Mutating a nanobody against the nickel chaperone HypA

The surface this nanobody covers is a strand at the C-terminal end of its target, together with the end of a nearby helix and the loop that follows it. Lysines and acidic residues line the patch, with small and hydrophobic side chains among them. The target is HypA, a nickel metallochaperone for hydrogenase maturation, here from the Parcubacteria group.

Target sequence: MHDLHAADLILKLVLSKANENKLLAVKKIVLELGSVIEHGAAINPDNLAFNIKLLARSTPARNAEIVIKPAAGNSWKLAEIEGD

Starting nanobody: QVQLQESGGGLVAAGGSLRLSCAASGNVSIIIETGWYRQAPGKERELVASIKSSGSTSYADSVKGRFTISRDNAKNTVYLAMASLKPEDTAVYYCAAKVSTRRGGRPVISILYPYWGQGTQVTVSS

Computed backbone of the complex, before any changes:
Amino acid sequence: MHDLHAADLILKLVLSKANENKLLAVKKIVLELGSVIEHGAAINPDNLAFNIKLLARSTPARNAEIVIKPAAGNSWKLAEIEGD
Amino acid sequence: QVQLQESGGGLVAAGGSLRLSCAASGNVSIIIETGWYRQAPGKERELVASIKSSGSTSYADSVKGRFTISRDNAKNTVYLAMASLKPEDTAVYYCAAKVSTRRGGRPVISILYPYWGQGTQVTVSS
């Protein structure tokens, strides 16, 4: 799946920020998603959220709600995380 | 709410120095990181330096060794000391802050900078 690379990078950033801020669990991930093109097509937000959840199943983010907001430009950004 | 106000910009000759200030007001206790961005004419805004509440700092490669970010907690002010200025440092400089809040007792950590100042112009003449 083309979205697996982006999902992996996003999850790694989420876990890094959670650890830096001493969160034991991540309950919510808020992303801003522009027109990120992989293999000639824009990443679908629903597919991205699904792949992040899949990769997160063995991590402190396993039960996180994922909110994806549309954004201008051609990149993704991690806007905030919420945890315990 | 957090409010940020920059000051200290101006015109300076190449090789010169300036010190920018970013005064924070409002709910300043929630600030976890303050950053300086700049935007040159025709270019995208870029992060120049940042300082976390822990005191940890980070710098863009283009300014390492020339710029120093620091914080005075008593004044709720972050400084950017700029030395050995070059014409390519000409830009509007913006202060921005990341915060940690709580929602229903749960920590919420901003990763993007939700709070920005109005900017201060720095012009370096050749």

Residues are numbered sequentially along each chain, not by an antibody scheme. All structures here are predicted, and every verdict on binding is computed from their interfaces rather than measured.

The nanobody works mostly through CDR3, which lies along the target's strand. Binder Pro107 makes a backbone hydrogen bond with target Gly83, Ile109 with target Ile81, and Ile111 and Leu112 with target Ala79. Binder Arg103 and Arg106 form salt bridges with acidic residues on that strand, and Lys52 in CDR2 pairs with Glu20 on the target's helix. Each variant is built on the working design, the best so far, and compared with it.

With glycine in place of Ser110 in CDR3, the predicted association with the target weakens. The serine only grazes target Ala79 and Glu80, yet the glycine variant yields no reliable bound structure from which to read contacts. Position 110 sits between backbone-bonded residues, so glycine's flexibility may unsettle the strand they share. Serine stays.

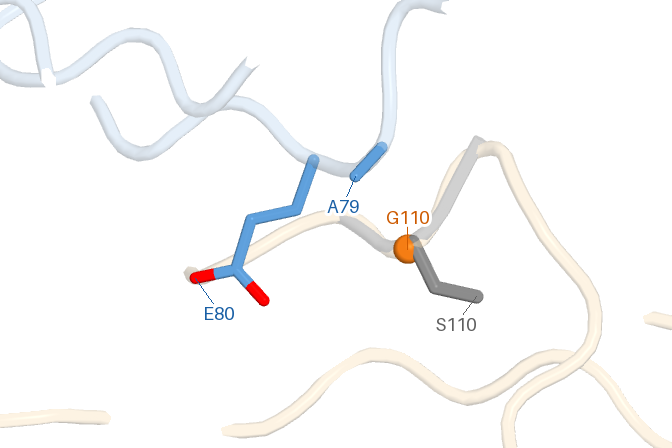
Glycine in place of binder Ser110 near target Ala79 and Glu80, with the old side chain in gray, the new residue in orange and the target's residues in blue. Each close-up shows one of several predicted models, with close polar atoms joined by dashes; the description keeps to bonds found in a majority of the models.

The variant with arginine in place of Pro107 in CDR3 is predicted to be strongly affinity-enhancing. Proline rests against target Leu23 and bonds through its backbone to Gly83. Arginine keeps both interactions and adds a hydrogen bond to the backbone of target Asn21. The gain could come from that bond or from releasing the constraint of proline's ring, and this variant alone cannot separate the two. Arg107 joins the working design.

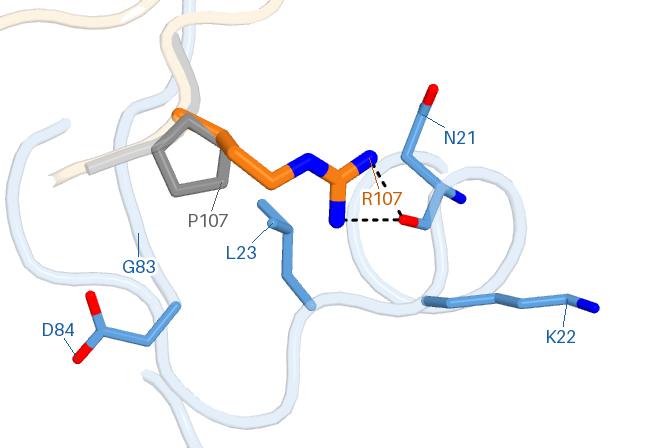
Arginine in place of binder Pro107, with target Asn21, Lys22, Leu23, Gly83 and Asp84.

Incorporating threonine in place of Ser110 is expected to reduce affinity. Like serine, it only brushes target Ala79 and Glu80, while binder Arg103 gains some packing against target Glu82. These contacts do not explain the decline. Threonine keeps the hydroxyl and adds a methyl branch next to the backbone, which may be awkward here, and the mutation is dropped.

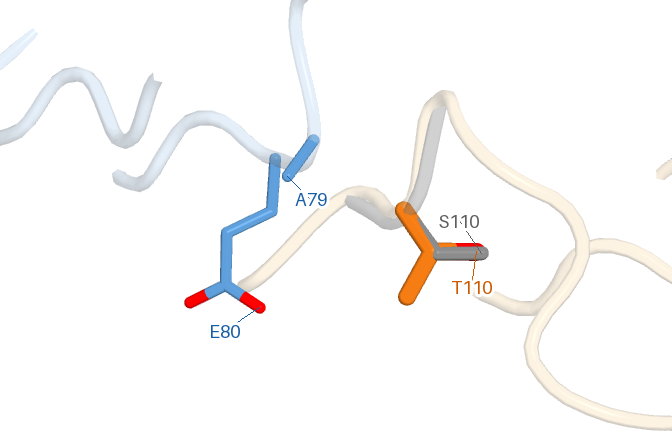
Threonine in place of binder Ser110, beside target Ala79 and Glu80.

With threonine in place of Val28 in CDR1, modelled binding holds about steady. Neither residue makes lasting contact with the target, and the two are similar in shape, so the added polarity probably has little to act on. The working design keeps valine.

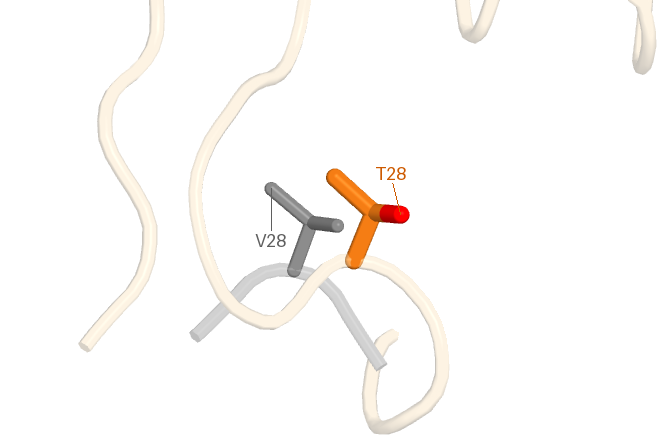
Threonine in place of binder Val28, with no target residue close enough to draw.

Valine in place of Ser110 is predicted to lower affinity sharply. Serine's light touch on target Ala79 and Glu80 gives way to a complex that cannot be modelled with confidence. Valine is branched like threonine but lacks the hydroxyl, so the pair suggests that branching is unwelcome here and that losing polarity makes matters worse. Serine is retained.

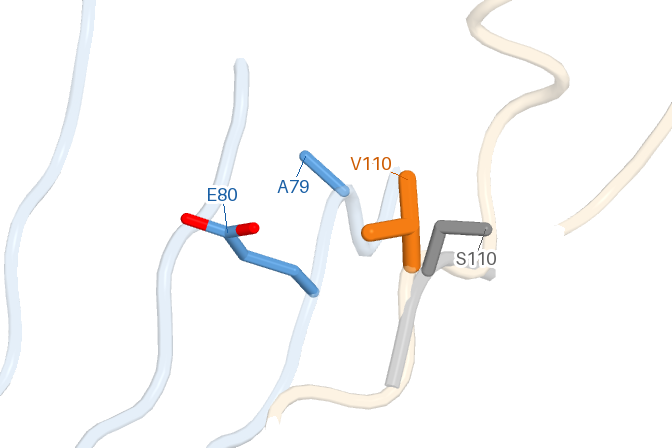
Valine in place of binder Ser110, with target Ala79 and Glu80.

Putting tyrosine in place of Leu112 in CDR3 reduces the computed affinity. Leucine lies against target Lys77 and Ala79 and makes a backbone hydrogen bond with Ala79. Tyrosine still touches Ala79 and reaches target Glu32, packing and hydrogen bonding there, but gives up Lys77 and the backbone bond. The new polar contact apparently does not pay for loosening this end of the strand pairing, and leucine stays.

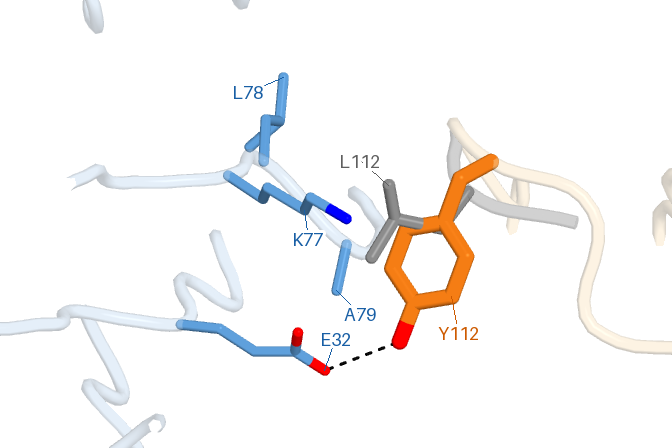
Tyrosine in place of binder Leu112, among target Glu32, Lys77, Leu78 and Ala79.

With glutamate in place of Arg103 in CDR3, the predicted association is essentially unchanged. Arginine forms salt bridges with target Glu80 and Glu82 but also sits near the like charge of target Lys28. Glutamate makes no persistent contact, and binder Ile109 shifts its packing from target Ile81 to Leu23. The salt bridges seem to be worth little overall, perhaps because water and the nearby lysine offset them. Arginine is kept.

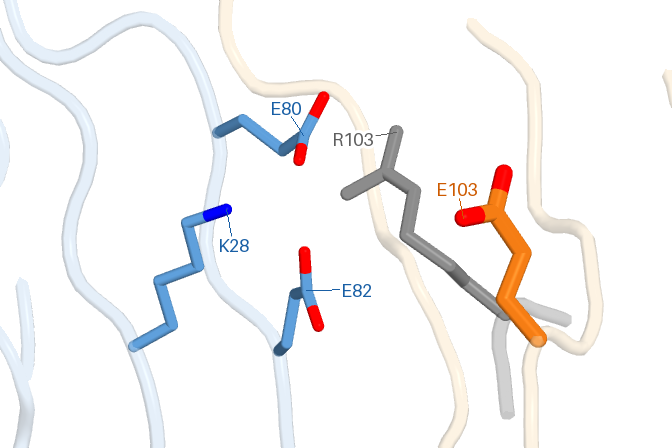
Glutamate in place of binder Arg103, with target Lys28, Glu80 and Glu82.

The variant with tyrosine in place of Arg107 comes out as affinity-preserving in the predictions. Tyrosine keeps the packing on target Leu23 and the backbone bond to Gly83, but loses the hydrogen bond to the backbone of Asn21. That bond is therefore unlikely to be the main reason arginine improves on proline. With no advantage to tyrosine, Arg107 remains.

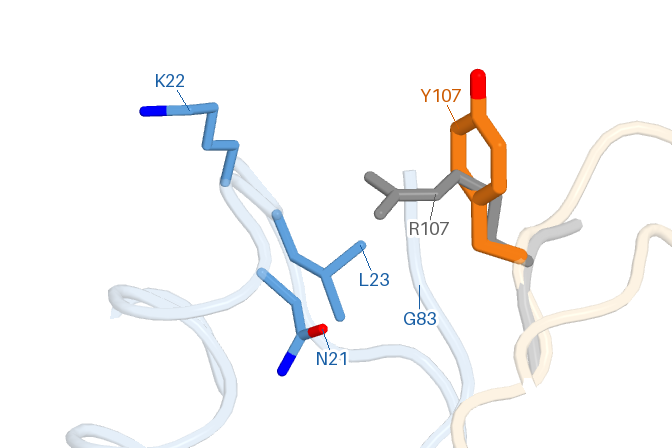
Tyrosine in place of binder Arg107, with target Asn21, Lys22, Leu23 and Gly83.

Incorporating serine in place of Arg107 is expected to leave affinity much as it is. Serine gives up both the bond to target Asn21 and the packing on Leu23, keeping only the backbone bond to Gly83. Since arginine, tyrosine and serine perform alike, the earlier gain most plausibly comes from removing proline and letting the backbone adjust. The working design continues with arginine.

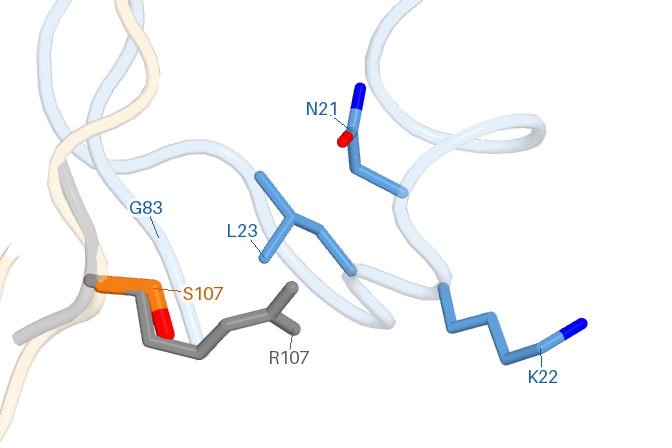
Serine in place of binder Arg107, with target Asn21, Lys22, Leu23 and Gly83.

With histidine in place of Arg103, modelled binding stays about level. The salt bridges to target Glu80 and Glu82 disappear, as does the close approach to Lys28, and histidine finds no stable partner. Binder Ile109 again trades target Ile81 for Leu23. This supports the view that position 103 contributes little on balance, and the mutation is not adopted.

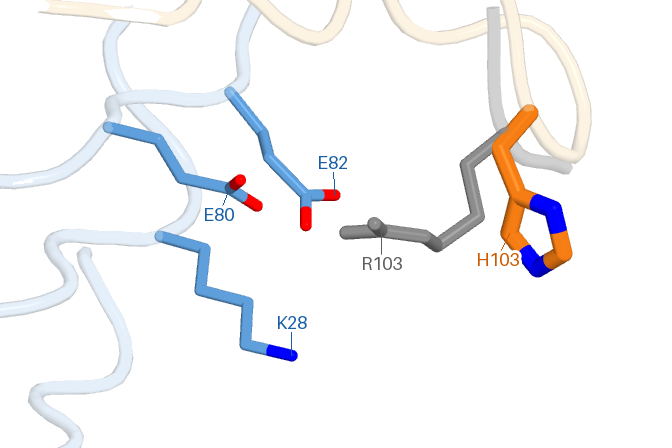
Histidine in place of binder Arg103, near target Lys28, Glu80 and Glu82.

Aspartate in place of Ser110 is predicted to preserve affinity. Where serine skims target Ala79 and Glu80, aspartate brings a negative charge close to Glu80, with no evident net cost. Both residues are short, polar and unbranched at the first side-chain carbon, which may matter more here than charge. Serine stays in the working design.

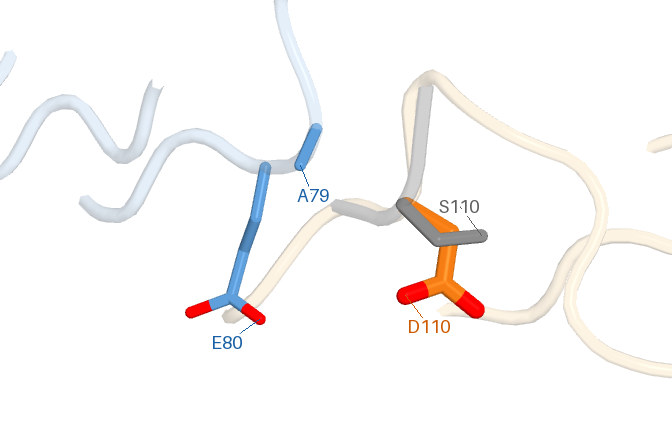
Aspartate in place of binder Ser110, next to target Ala79 and Glu80.

Introducing methionine in place of Ile111 in CDR3 lowers the computed affinity. Isoleucine packs against target Lys17, Leu78, Ala79 and Glu80, spanning helix and strand. Methionine keeps most of this, and the backbone bond to Ala79, but loses Glu80. Its neighbour Leu112 also loses its packing on target Lys77 and its own backbone bond to Ala79. Elsewhere, binder Arg103 gains packing on target Glu82, and binder Lys52 nears the like charge of target Lys17. Isoleucine's stiffer, branched shape probably holds this stretch in place better, and it is retained.

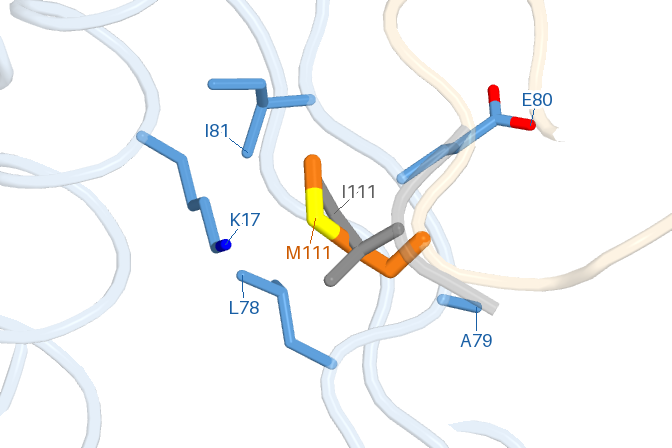
Methionine in place of binder Ile111, with target Lys17, Leu78, Ala79, Glu80 and Ile81.

With glutamate in place of Ser110, the predicted association deteriorates. Serine's faint contact is replaced by a negative charge near target Glu80. Aspartate does the same without penalty, so charge alone is not the explanation. The longer side chain may fit less well, or carry its charge to a less comfortable spot. The mutation is set aside.

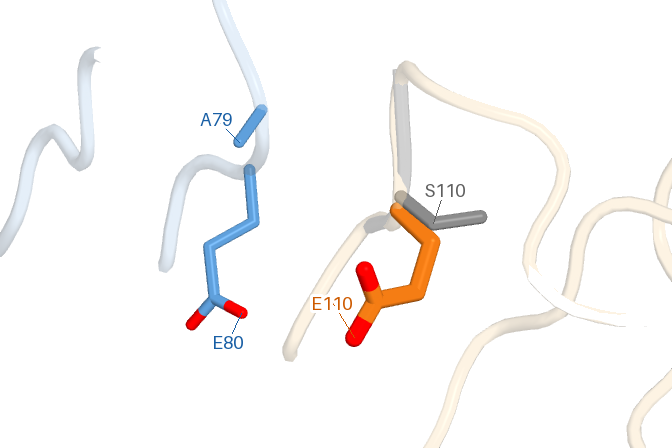
Glutamate in place of binder Ser110, beside target Ala79 and Glu80.

The variant with alanine in place of Pro114 in CDR3 is computed to be affinity-enhancing. Neither residue has a steady contact with the target, and the only new feature, binder Lys52 approaching the like charge of target Lys17, does not account for a gain. Removing a proline just past the binding strand may let the loop settle more easily. Ala114 is carried forward alongside Arg107.

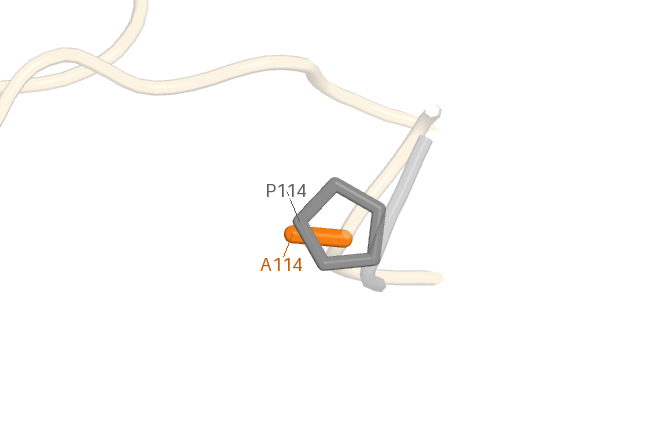
Alanine in place of binder Pro114, with no target residue near enough to draw.

Incorporating lysine in place of Arg103 makes little difference to expected affinity. Lysine keeps the salt bridge to target Glu82 and remains close to Lys28, but loses the bridge to Glu80. Positive, negative and largely neutral side chains all perform similarly at this position, so its charge pairing appears dispensable. Arginine stays.

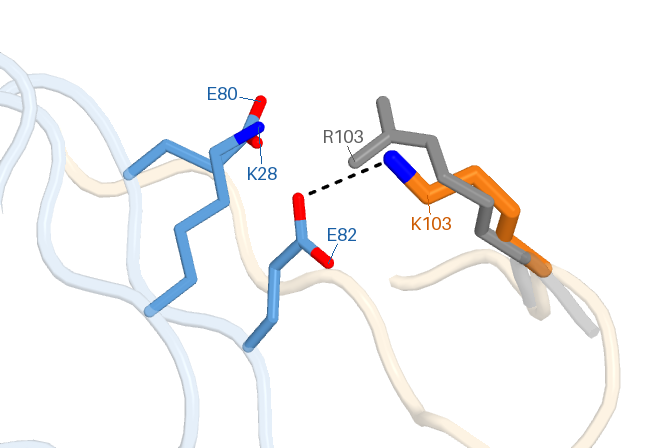
Lysine in place of binder Arg103, with target Lys28, Glu80 and Glu82.

With threonine in place of Ile109 in CDR3, modelled binding falls steeply. Isoleucine packs against target Asn21 and Ile81, whereas threonine keeps only the backbone bond to Ile81. Binder Arg107 also loses its hydrogen bond to the backbone of Asn21. Both isoleucine and threonine are branched and suit a strand, so the likely cost is the missing hydrophobic bulk between the target's helix and strand. Isoleucine is kept.

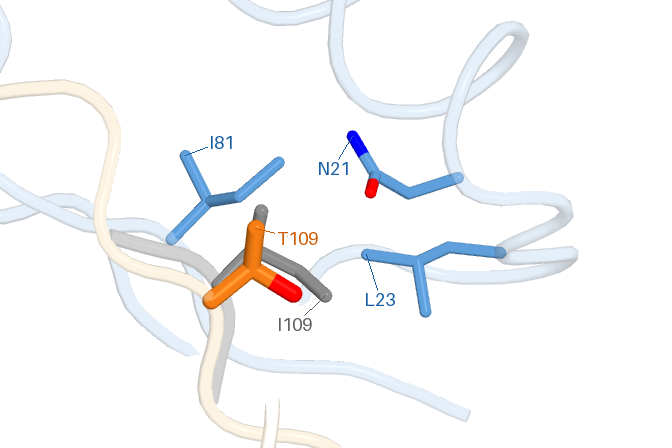
Threonine in place of binder Ile109, with target Asn21, Leu23 and Ile81.

Serine in place of Leu112 is predicted to be strongly affinity-lowering. Leucine's packing on target Lys77 and Ala79 dwindles to a faint touch on those residues and Leu78, and the backbone bond to Ala79 goes. Binder Lys52 no longer sits close to target Lys17. A small polar residue seems unable to hold down this end of the strand, and the working design keeps leucine.

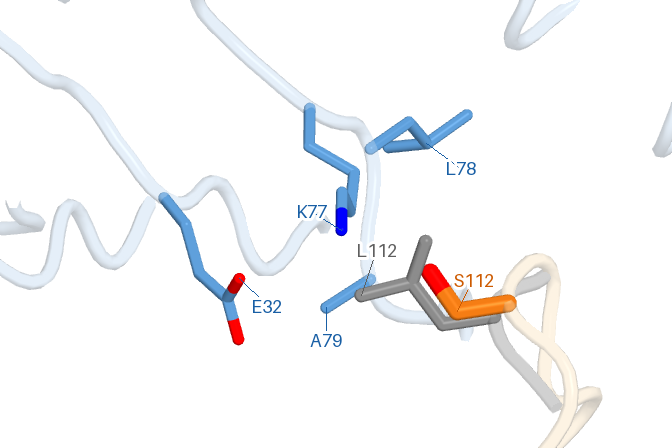
Serine in place of binder Leu112, with target Glu32, Lys77, Leu78 and Ala79.

Putting phenylalanine in place of Leu112 cuts the expected affinity severely. The ring keeps leucine's packing partners, target Lys77 and Ala79, and adds Glu32, but the backbone bond to Ala79 is lost. Tyrosine and serine lose that same bond, which suggests that the side chain must have the right size and shape to let the backbones meet. Hydrophobicity alone does not appear to be enough, and leucine stays.

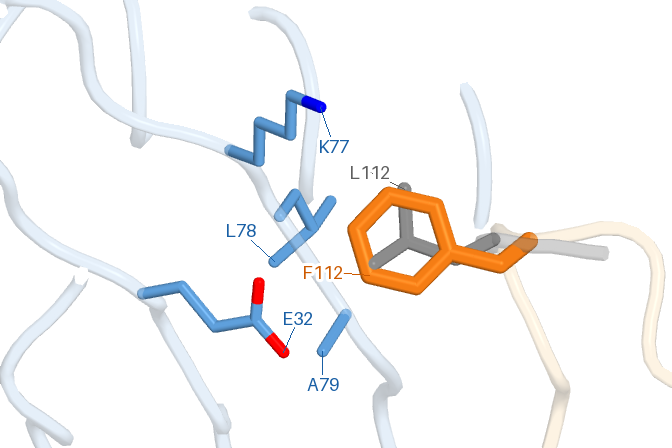
Phenylalanine in place of binder Leu112, among target Glu32, Lys77, Leu78 and Ala79.

The best design overall has arginine in place of Pro107 and alanine in place of Pro114. It is predicted to bind far better than the starting nanobody, though confidence in its modelled interface is only moderate.

Final nanobody: QVQLQESGGGLVAAGGSLRLSCAASGNVSIIIETGWYRQAPGKERELVASIKSSGSTSYADSVKGRFTISRDNAKNTVYLAMASLKPEDTAVYYCAAKVSTRRGGRRVISILYAYWGQGTQVTVSS

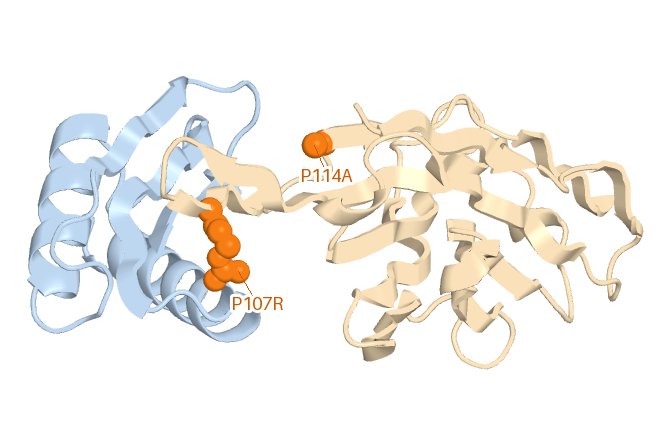
The whole final complex, with the target in pale blue, the nanobody in pale orange and the side chains that differ from the start as orange spheres.

Against this target, the predictions favor a CDR3 that pairs backbone to backbone with target Ala79, Ile81 and Gly83, anchored by aliphatic side chains. They favor isoleucine at binder position 109 against target Asn21 and Ile81, isoleucine at 111 between target Lys17 and the strand, and leucine at 112 over target Lys77 and Ala79. Between those anchors, position 110 does best with a short polar residue, serine or aspartate. Position 107 accepts varied side chains in place of proline, alanine is preferred to proline at 114, and the charge at 103 matters little. Binder Lys52, Arg106 and Val108 also contact the target, but their contributions are untested.

The changes to avoid, by these predictions, are a small polar residue at 109 or 112, methionine at 111, an aromatic ring at 112, and glycine, threonine, valine or glutamate at 110. Added side-chain contacts do not appear to make up for a lost backbone bond to the target's strand.